# Side-chain choices for a minibinder against an HPr domain

The target is an HPr domain-containing protein from Eubacteriales, and the sequence used may cover just one domain of it.

Target sequence: MRSCKVQVKNPTGLHLRPAGNLCKEALKYKSMVTFNFNGGTANAKSVLSVLGACVKCGDEIELVCEGEDEEKALETLTSFIESGLGE

The binder is a helical miniprotein of 66 residues.

Starting sequence: SADFEEIAAFLKEDFPELAKTYPEEFRDFINQLRADAAVKSEGDFEKALIRKKDEFLAKVRRKMNQ

Predicted structure:
Amino acid sequence: MRSCKVQVKNPTGLHLRPAGNLCKEALKYKSMVTFNFNGGTANAKSVLSVLGACVKCGDEIELVCEGEDEEKALETLTSFIESGLGE
Amino acid sequence: SADFEEIAAFLKEDFPELAKTYPEEFRDFINQLRADAAVKSEGDFEKALIRKKDEFLAKVRRKMNQ
């Protein structure tokens, strides 16, 4: 299991489009991909779970990857989030 | 960026067993959202998504109890 704290910079936070972009990238990995925020845990492979976490611009989340490709998943997804999730 | 058909695919991944077991209900859910995506702003669509997701789950839950 590997984890990293990362700030969400999207102006709308993790709303529909950036949530979908995160989910699409996370689905490329065999590892479980979750994040911790505000006392809760969200499944990054579920667009509804990501939306339900209510992450806003500037919020910090703790990305967690666990599985055979966990190191690559964490590295790529952290960089993707830091770069604005395609926005 | 994500478009509606990408979102529809993600929704199928959120409910893989329900989409398989209740295919007509899931299809109706998606078709209603497709219509919403064509006419609603992004914010209004997101509200419609949450409301229609809850309606889909309530309908399926009722059929499970029959």

The target's site is mostly helical. It combines nonpolar residues (Leu16, Gly20, Cys23, Leu27, Val47, Leu48 and Leu51) with the positively charged Arg17 and Lys24, while loops contribute His15, Lys45 and Ser46. The binder faces it chiefly with helices 1 and 4.

All structures and binding effects described here are computational predictions, not laboratory measurements. Each variant is built on and compared with the reference, the best design so far, which is initially the starting sequence.

## 1. Asp14→Ile

Asp14→Ile, in helix 1, lowers predicted affinity. The aspartate hydrogen-bonds to the target's Ser46 and the backbone of Leu48. Isoleucine's side chain can make neither bond, which probably explains why the variant has no reliable bound pose.

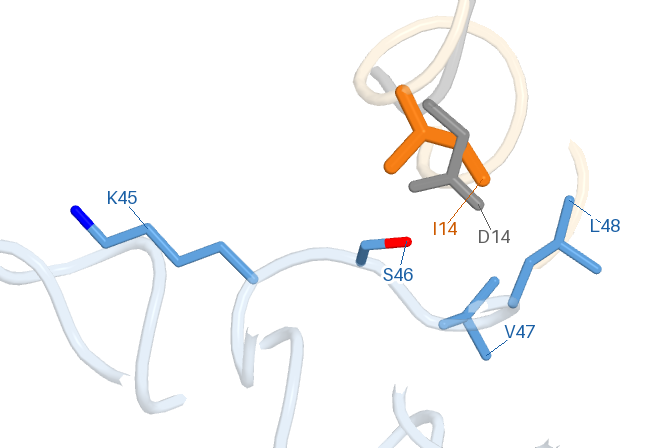
Asp14→Ile overlaid on the reference pose near target Ser46 and Leu48, with the old side chain gray, the new one orange and target residues blue. These views use one predicted model apiece and draw its polar contacts as dashes; a bond that most other predictions lack is treated as absent in the text.

## 2. Glu6→Thr

Predicted binding is weaker with Glu6→Thr. In the reference, this helix 1 glutamate forms a salt bridge with target Lys24; with threonine, the binder's placement is uncertain. The short, neutral side chain likely gives up the charge pair and offers little packing in return.

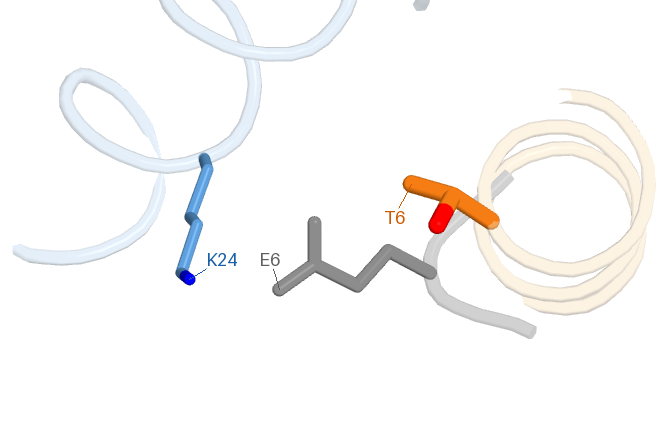
Glu6→Thr beside target Lys24.

## 3. Leu49→Lys

Predicted affinity decreases sharply with Leu49→Lys in helix 4. The leucine rests against target Leu48, and no convincing complex emerges with lysine. A plausible cause is the cost of putting a charge in nonpolar surroundings.

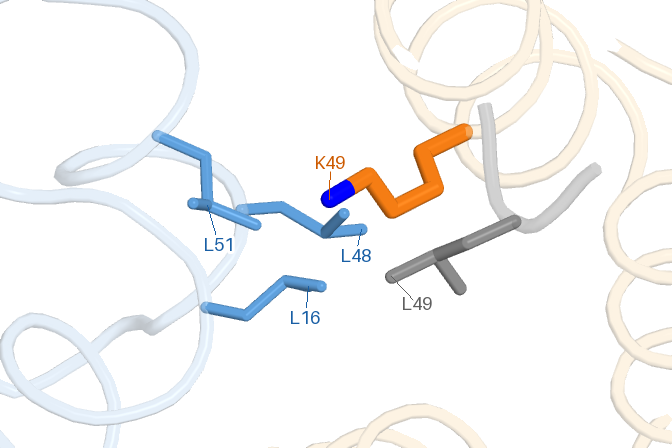
Leu49→Lys with target Leu16, Leu48 and Leu51.

## 4. Ile7→Pro/Leu11→Tyr/Asp14→Asn

Together, Ile7→Pro/Leu11→Tyr/Asp14→Asn are predicted to weaken binding greatly. The original helix 1 residues touch target Leu16, touch Leu48 and hydrogen-bond to Ser46, respectively, whereas the variant cannot be placed with confidence. Proline may distort the helix, tyrosine may crowd the interface and asparagine removes a charge, but their effects cannot be separated here.

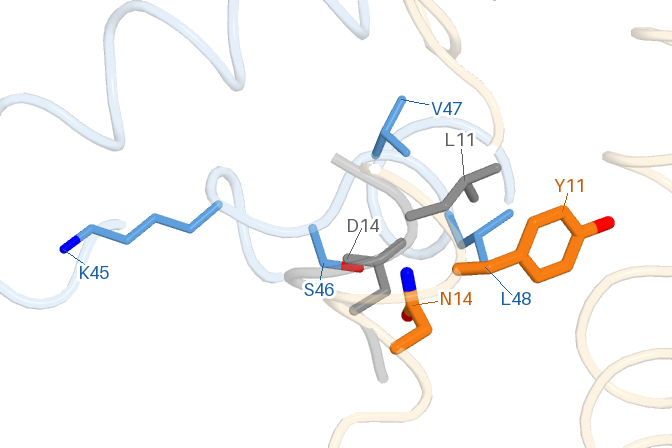
Asp14→Asn and Leu11→Tyr overlaid on the reference pose, near target Ser46, Val47 and Leu48.

## 5. Leu11→His

Leu11→His is predicted to diminish binding. Leucine reaches from helix 1 to target Leu48, while the histidine variant has no dependable pose. A flat, polar ring is presumably a poorer partner for that aliphatic side chain.

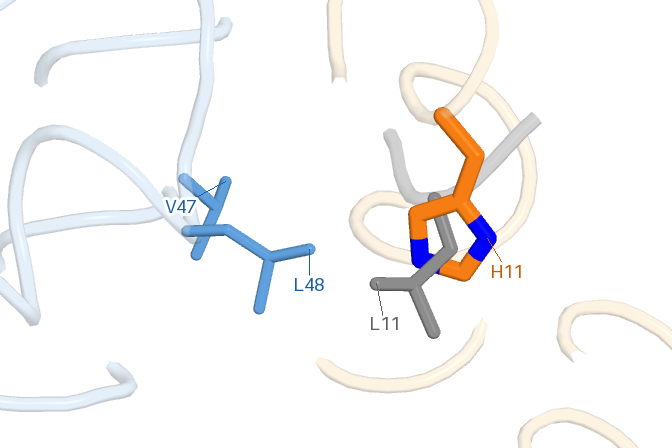
Leu11→His next to target Val47 and Leu48.

## 6. Ala2→Gln/Asp14→Trp/Glu46→Gln

With Ala2→Gln/Asp14→Trp/Glu46→Gln, predicted affinity is lower. Binder Ala2 has no persistent target contact, but Asp14 bonds to target Ser46, and Glu46 in helix 4 bonds to target His15 and the Leu16 backbone. The variant's binding mode is unresolved. Losing the carboxylates is a likely cause, though no single mutation can be blamed.

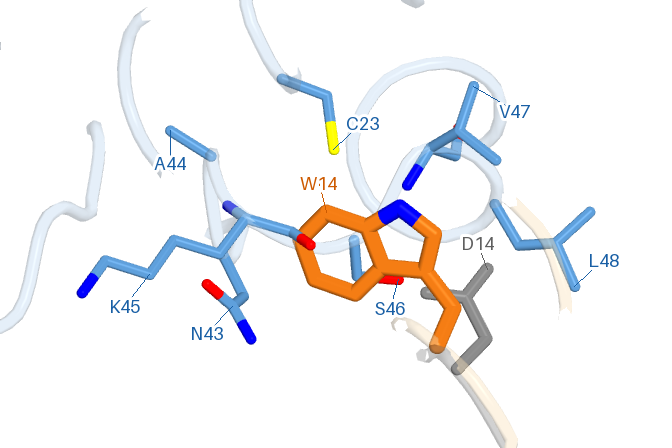
Asp14→Trp overlaid on the reference pose, with target Cys23 and the stretch from Asn43 to Leu48.

## 7. Pro16→Ser

Pro16→Ser leaves predicted affinity about the same. Neither residue at this helix 2 position keeps in contact with the target, which fits the neutral result. The reference retains proline.

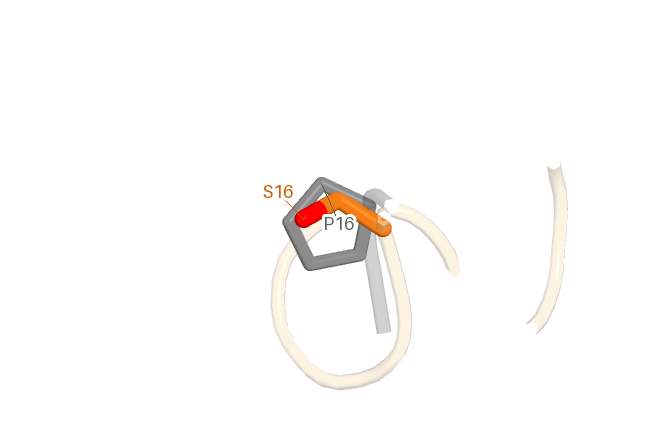
Pro16→Ser, with no target residue near enough to be drawn.

## 8. Phe15→Ile

Predicted affinity decreases with Phe15→Ile. From the loop after helix 1, phenylalanine leans on target Leu48. The variant's pose is uncertain, perhaps because the smaller, branched isoleucine cannot fill the ring's space.

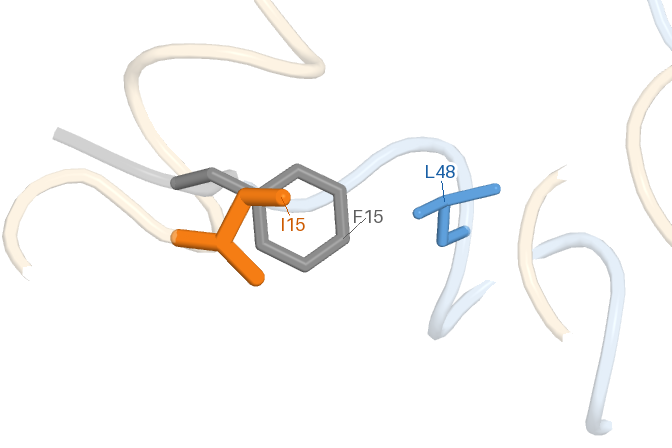
Phe15→Ile beside target Leu48.

## 9. Glu13→Arg

Glu13→Arg is predicted to boost binding greatly. Glutamate at this helix 1 position has no lasting target contact, whereas arginine lies against target Leu27. Its long aliphatic stem suits a leucine neighbor and can leave the charged tip in water; the charge reversal may also contribute. This variant becomes the reference.

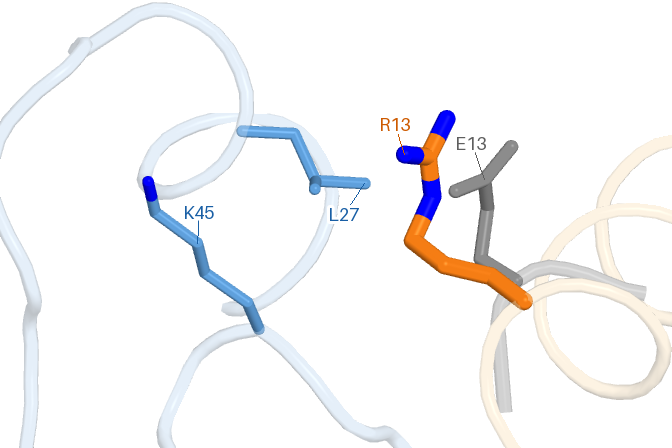
Glu13→Arg with target Leu27 and Lys45.

## 10. Ile50→Phe

Predicted binding is essentially unchanged by Ile50→Phe in helix 4. Isoleucine only grazes target Leu48, while phenylalanine packs against both Leu48 and Leu51. The contacts do not explain why this brings no gain, and the mutation is not kept.

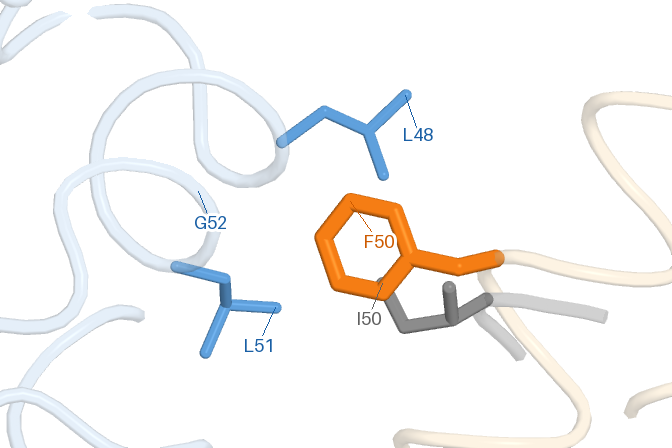
Ile50→Phe near target Leu48, Leu51 and Gly52.

## 11. Asp3→Phe

Predicted affinity increases with Asp3→Phe. The aspartate, early in helix 1, does not consistently reach the target, but the ring settles against target Leu16 and Arg17. Binder Glu46 also gains contact with Leu16. Covering more of that leucine and the arginine's stem probably accounts for the gain, and Phe3 joins Arg13 in the reference.

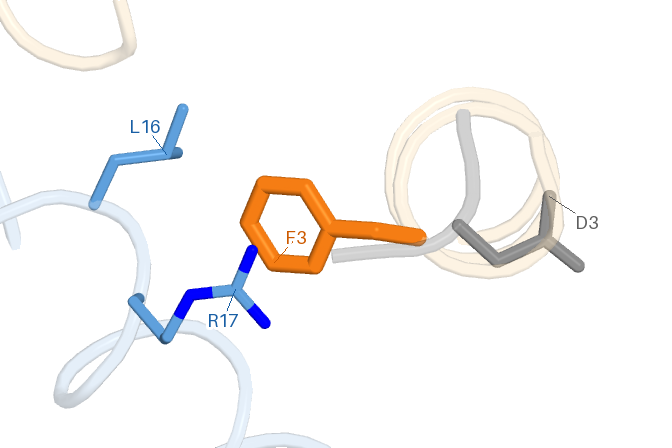
Asp3→Phe with target Leu16 and Arg17.

## 12. Glu46→Thr

Glu46→Thr makes predicted binding much weaker. From helix 4, glutamate hydrogen-bonds to target His15 and the Leu16 backbone, and packs against both residues and Leu51. Threonine merely touches His15, apparently too short to make those bonds. A new contact between binder Glu42 and target Leu16 does not compensate.

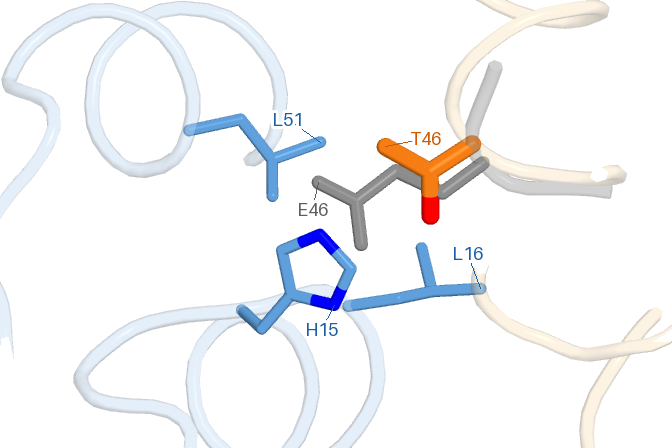
Glu46→Thr among target His15, Leu16 and Leu51.

## 13. Leu11→Val

Predicted affinity is far lower with Leu11→Val. Valine loses leucine's contact with target Leu48; binder Lys53 also parts from Leu48, and binder Arg13 from target Leu27. Taken with the histidine variant, this suggests that position 11 needs reach as well as nonpolar character.

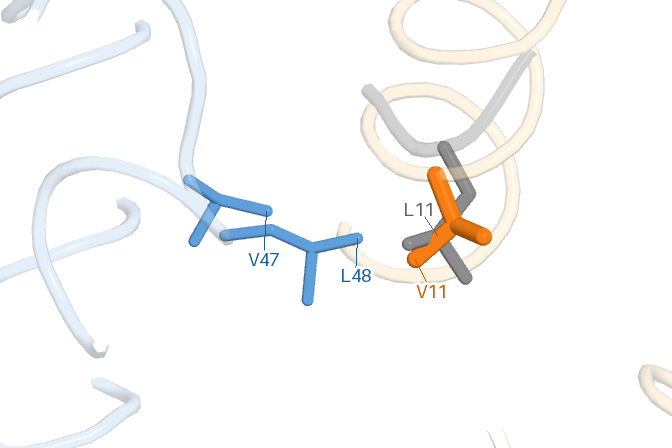
Leu11→Val next to target Val47 and Leu48.

## 14. Glu6→Val/Ile7→Pro/Phe10→Pro

A large decrease in predicted affinity follows Glu6→Val/Ile7→Pro/Phe10→Pro. In the reference, Glu6 pairs with target Lys24, Ile7 touches target Leu16, and Phe10 covers target Gly20, Cys23, Lys24, Leu27 and Val47. The variant yields no trustworthy pose. Proline lacks the backbone NH that helices rely on, so damage to helix 1 is plausible, although none of the mutations is tested alone.

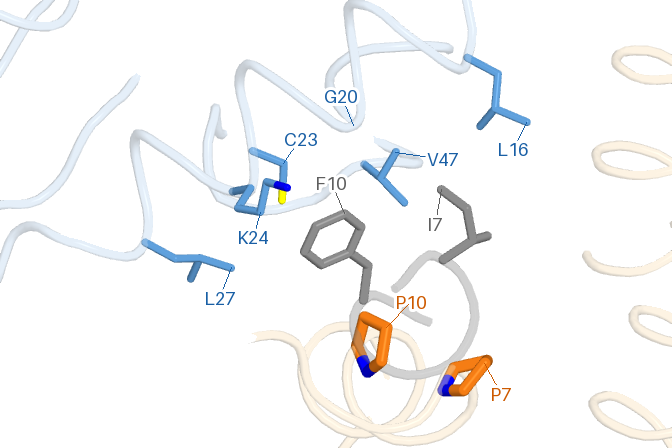
Phe10→Pro and Ile7→Pro overlaid on the reference pose, facing target Leu16, Gly20, Cys23, Lys24, Leu27 and Val47.

## 15. Asp14→Asn

On its own, Asp14→Asn is predicted to weaken binding severely. Aspartate bonds to target Ser46 and the Leu48 backbone, and the similarly sized asparagine leaves the binder without a well-defined placement. The charged carboxylate, a strong acceptor for hydroxyl and backbone NH groups, seems to be what matters. This agrees with every other variant that replaces it.

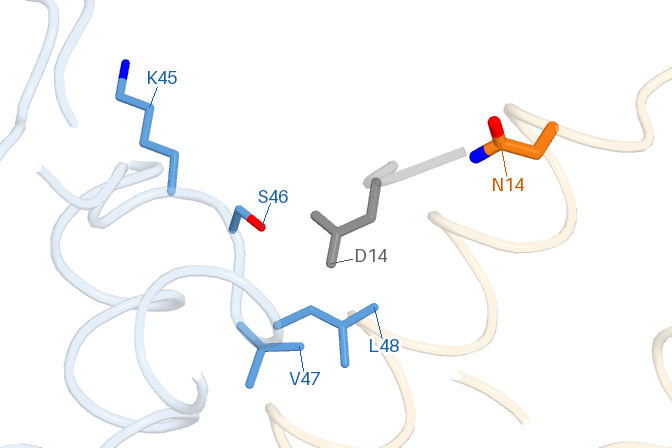
Asp14→Asn overlaid on the reference pose, near target Lys45, Ser46, Val47 and Leu48.

## 16. Glu6→Leu/Phe10→Leu/Glu42→Asp

Predicted binding is much stronger with Glu6→Leu/Phe10→Leu/Glu42→Asp. In helix 1, Leu6 gives up the salt bridge to target Lys24 but still packs against that residue and now reaches Gly20. Leu10 covers less than phenylalanine does, keeping target Cys23 and Val47. In helix 4, Asp42 preserves the salt bridge to target Arg17 and adds packing against Leu16 and Arg17. Elsewhere, binder Leu11 gains target Val47, while binder Glu46 stops packing against target Leu16.

The new side chains may let the surfaces fit more closely, with leucine at position 6 supplying packing that threonine could not. The credit belongs to the set, and all three mutations enter the reference.

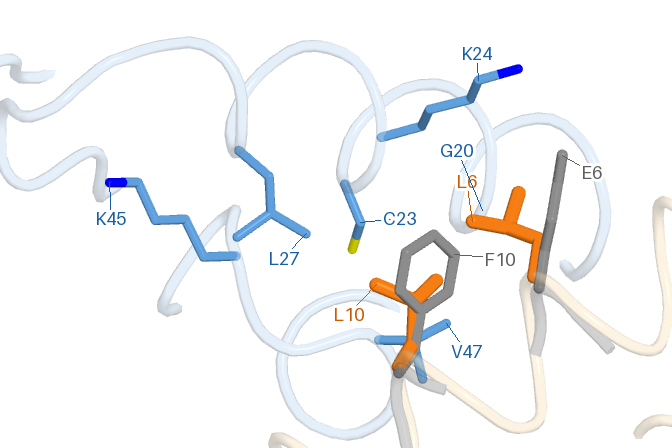
Phe10→Leu and Glu6→Leu with target Gly20, Cys23, Lys24 and Val47.

## 17. Leu10→Gln

Leu10→Gln lowers predicted affinity. Glutamine keeps the contacts with target Cys23 and Val47 and adds a hydrogen bond to the Gly20 backbone. However, binder Leu6 loses target Gly20, and binder Leu11 loses target Val47. The new bond probably fails to repay the lost packing and the cost of taking an amide out of water.

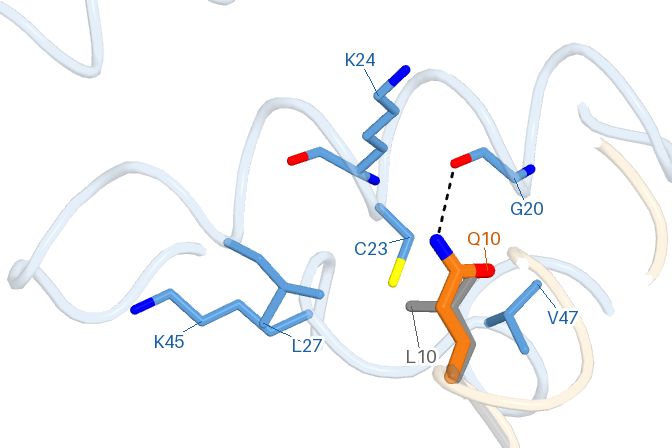
Leu10→Gln near target Gly20, Cys23 and Val47.

## 18. Ile7→Trp/Leu10→Gln/Ile50→Trp

The combination Ile7→Trp/Leu10→Gln/Ile50→Trp is predicted to diminish binding greatly. Where Ile7 touches only target Leu16, Trp7 also bonds to its backbone and reaches Val47 and Leu51. Gln10 again bonds to target Gly20, and Trp50 extends a glancing contact with target Leu48 into packing against Leu48, Leu51 and Gly52. Binder Asp14 and Leu49 gain contacts too, but binder Leu6, Leu11 and Asp42 lose packing against target Gly20, Val47 and Arg17, respectively.

The contacts alone do not explain so large a drop. Gln10 is unfavorable by itself, and the bulky tryptophans may further strain the fit. The reference stands.

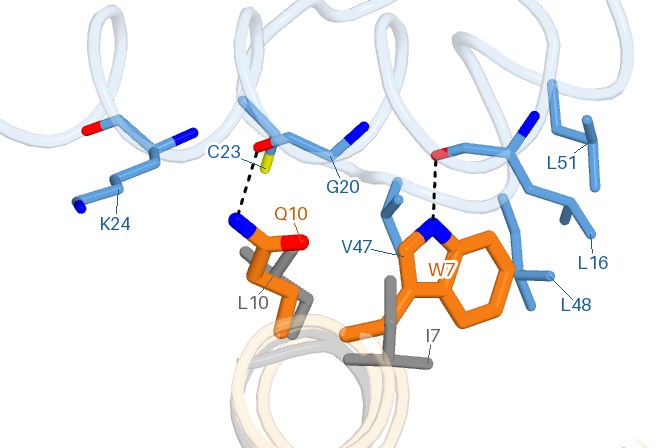
Leu10→Gln and Ile7→Trp with target Leu16, Gly20, Cys23, Val47 and Leu51.

## The final design

The best design overall is variant 16, which carries Asp3→Phe/Glu6→Leu/Phe10→Leu/Glu13→Arg/Glu42→Asp. Its predicted affinity is far higher than that of the starting sequence, and its interface is modelled with confidence.

Final sequence: SAFFELIAALLKRDFPELAKTYPEEFRDFINQLRADAAVKSDGDFEKALIRKKDEFLAKVRRKMNQ

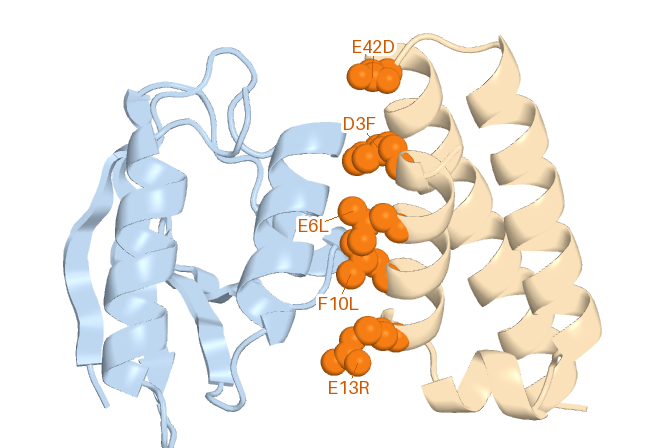
The final complex, with the target pale blue, the binder pale orange and side chains that differ from the start as orange spheres.

## What this target wants from a binder

The predictions favor acidic anchors set among closely fitted nonpolar side chains. The binder's anchors are Asp14, bonded to target Ser46 and the Leu48 backbone, and Glu46, bonded to target His15 and the Leu16 backbone. An acid at binder position 42 also pairs with target Arg17.

Around target Leu48, the preferred binder residues are Leu11, Phe15 and Leu49. Target Leu16 is covered by binder Ile7 and Phe45, with a further predicted gain from Phe3, and the long Arg13 suits target Leu27. Leucines at binder positions 6 and 10, tested together with Asp42, fit the surface formed by target Gly20, Cys23, Lys24 and Val47.

The predictions disfavor replacing either anchor, shortening Leu11 or Phe15, and placing polar or charged side chains at binder positions 10, 11 or 49. Prolines within helix 1 and added tryptophans also fare poorly, though they appear only alongside other mutations. Extra contacts do not by themselves raise predicted affinity, so a new side chain is best judged by what it displaces as well as by what it touches.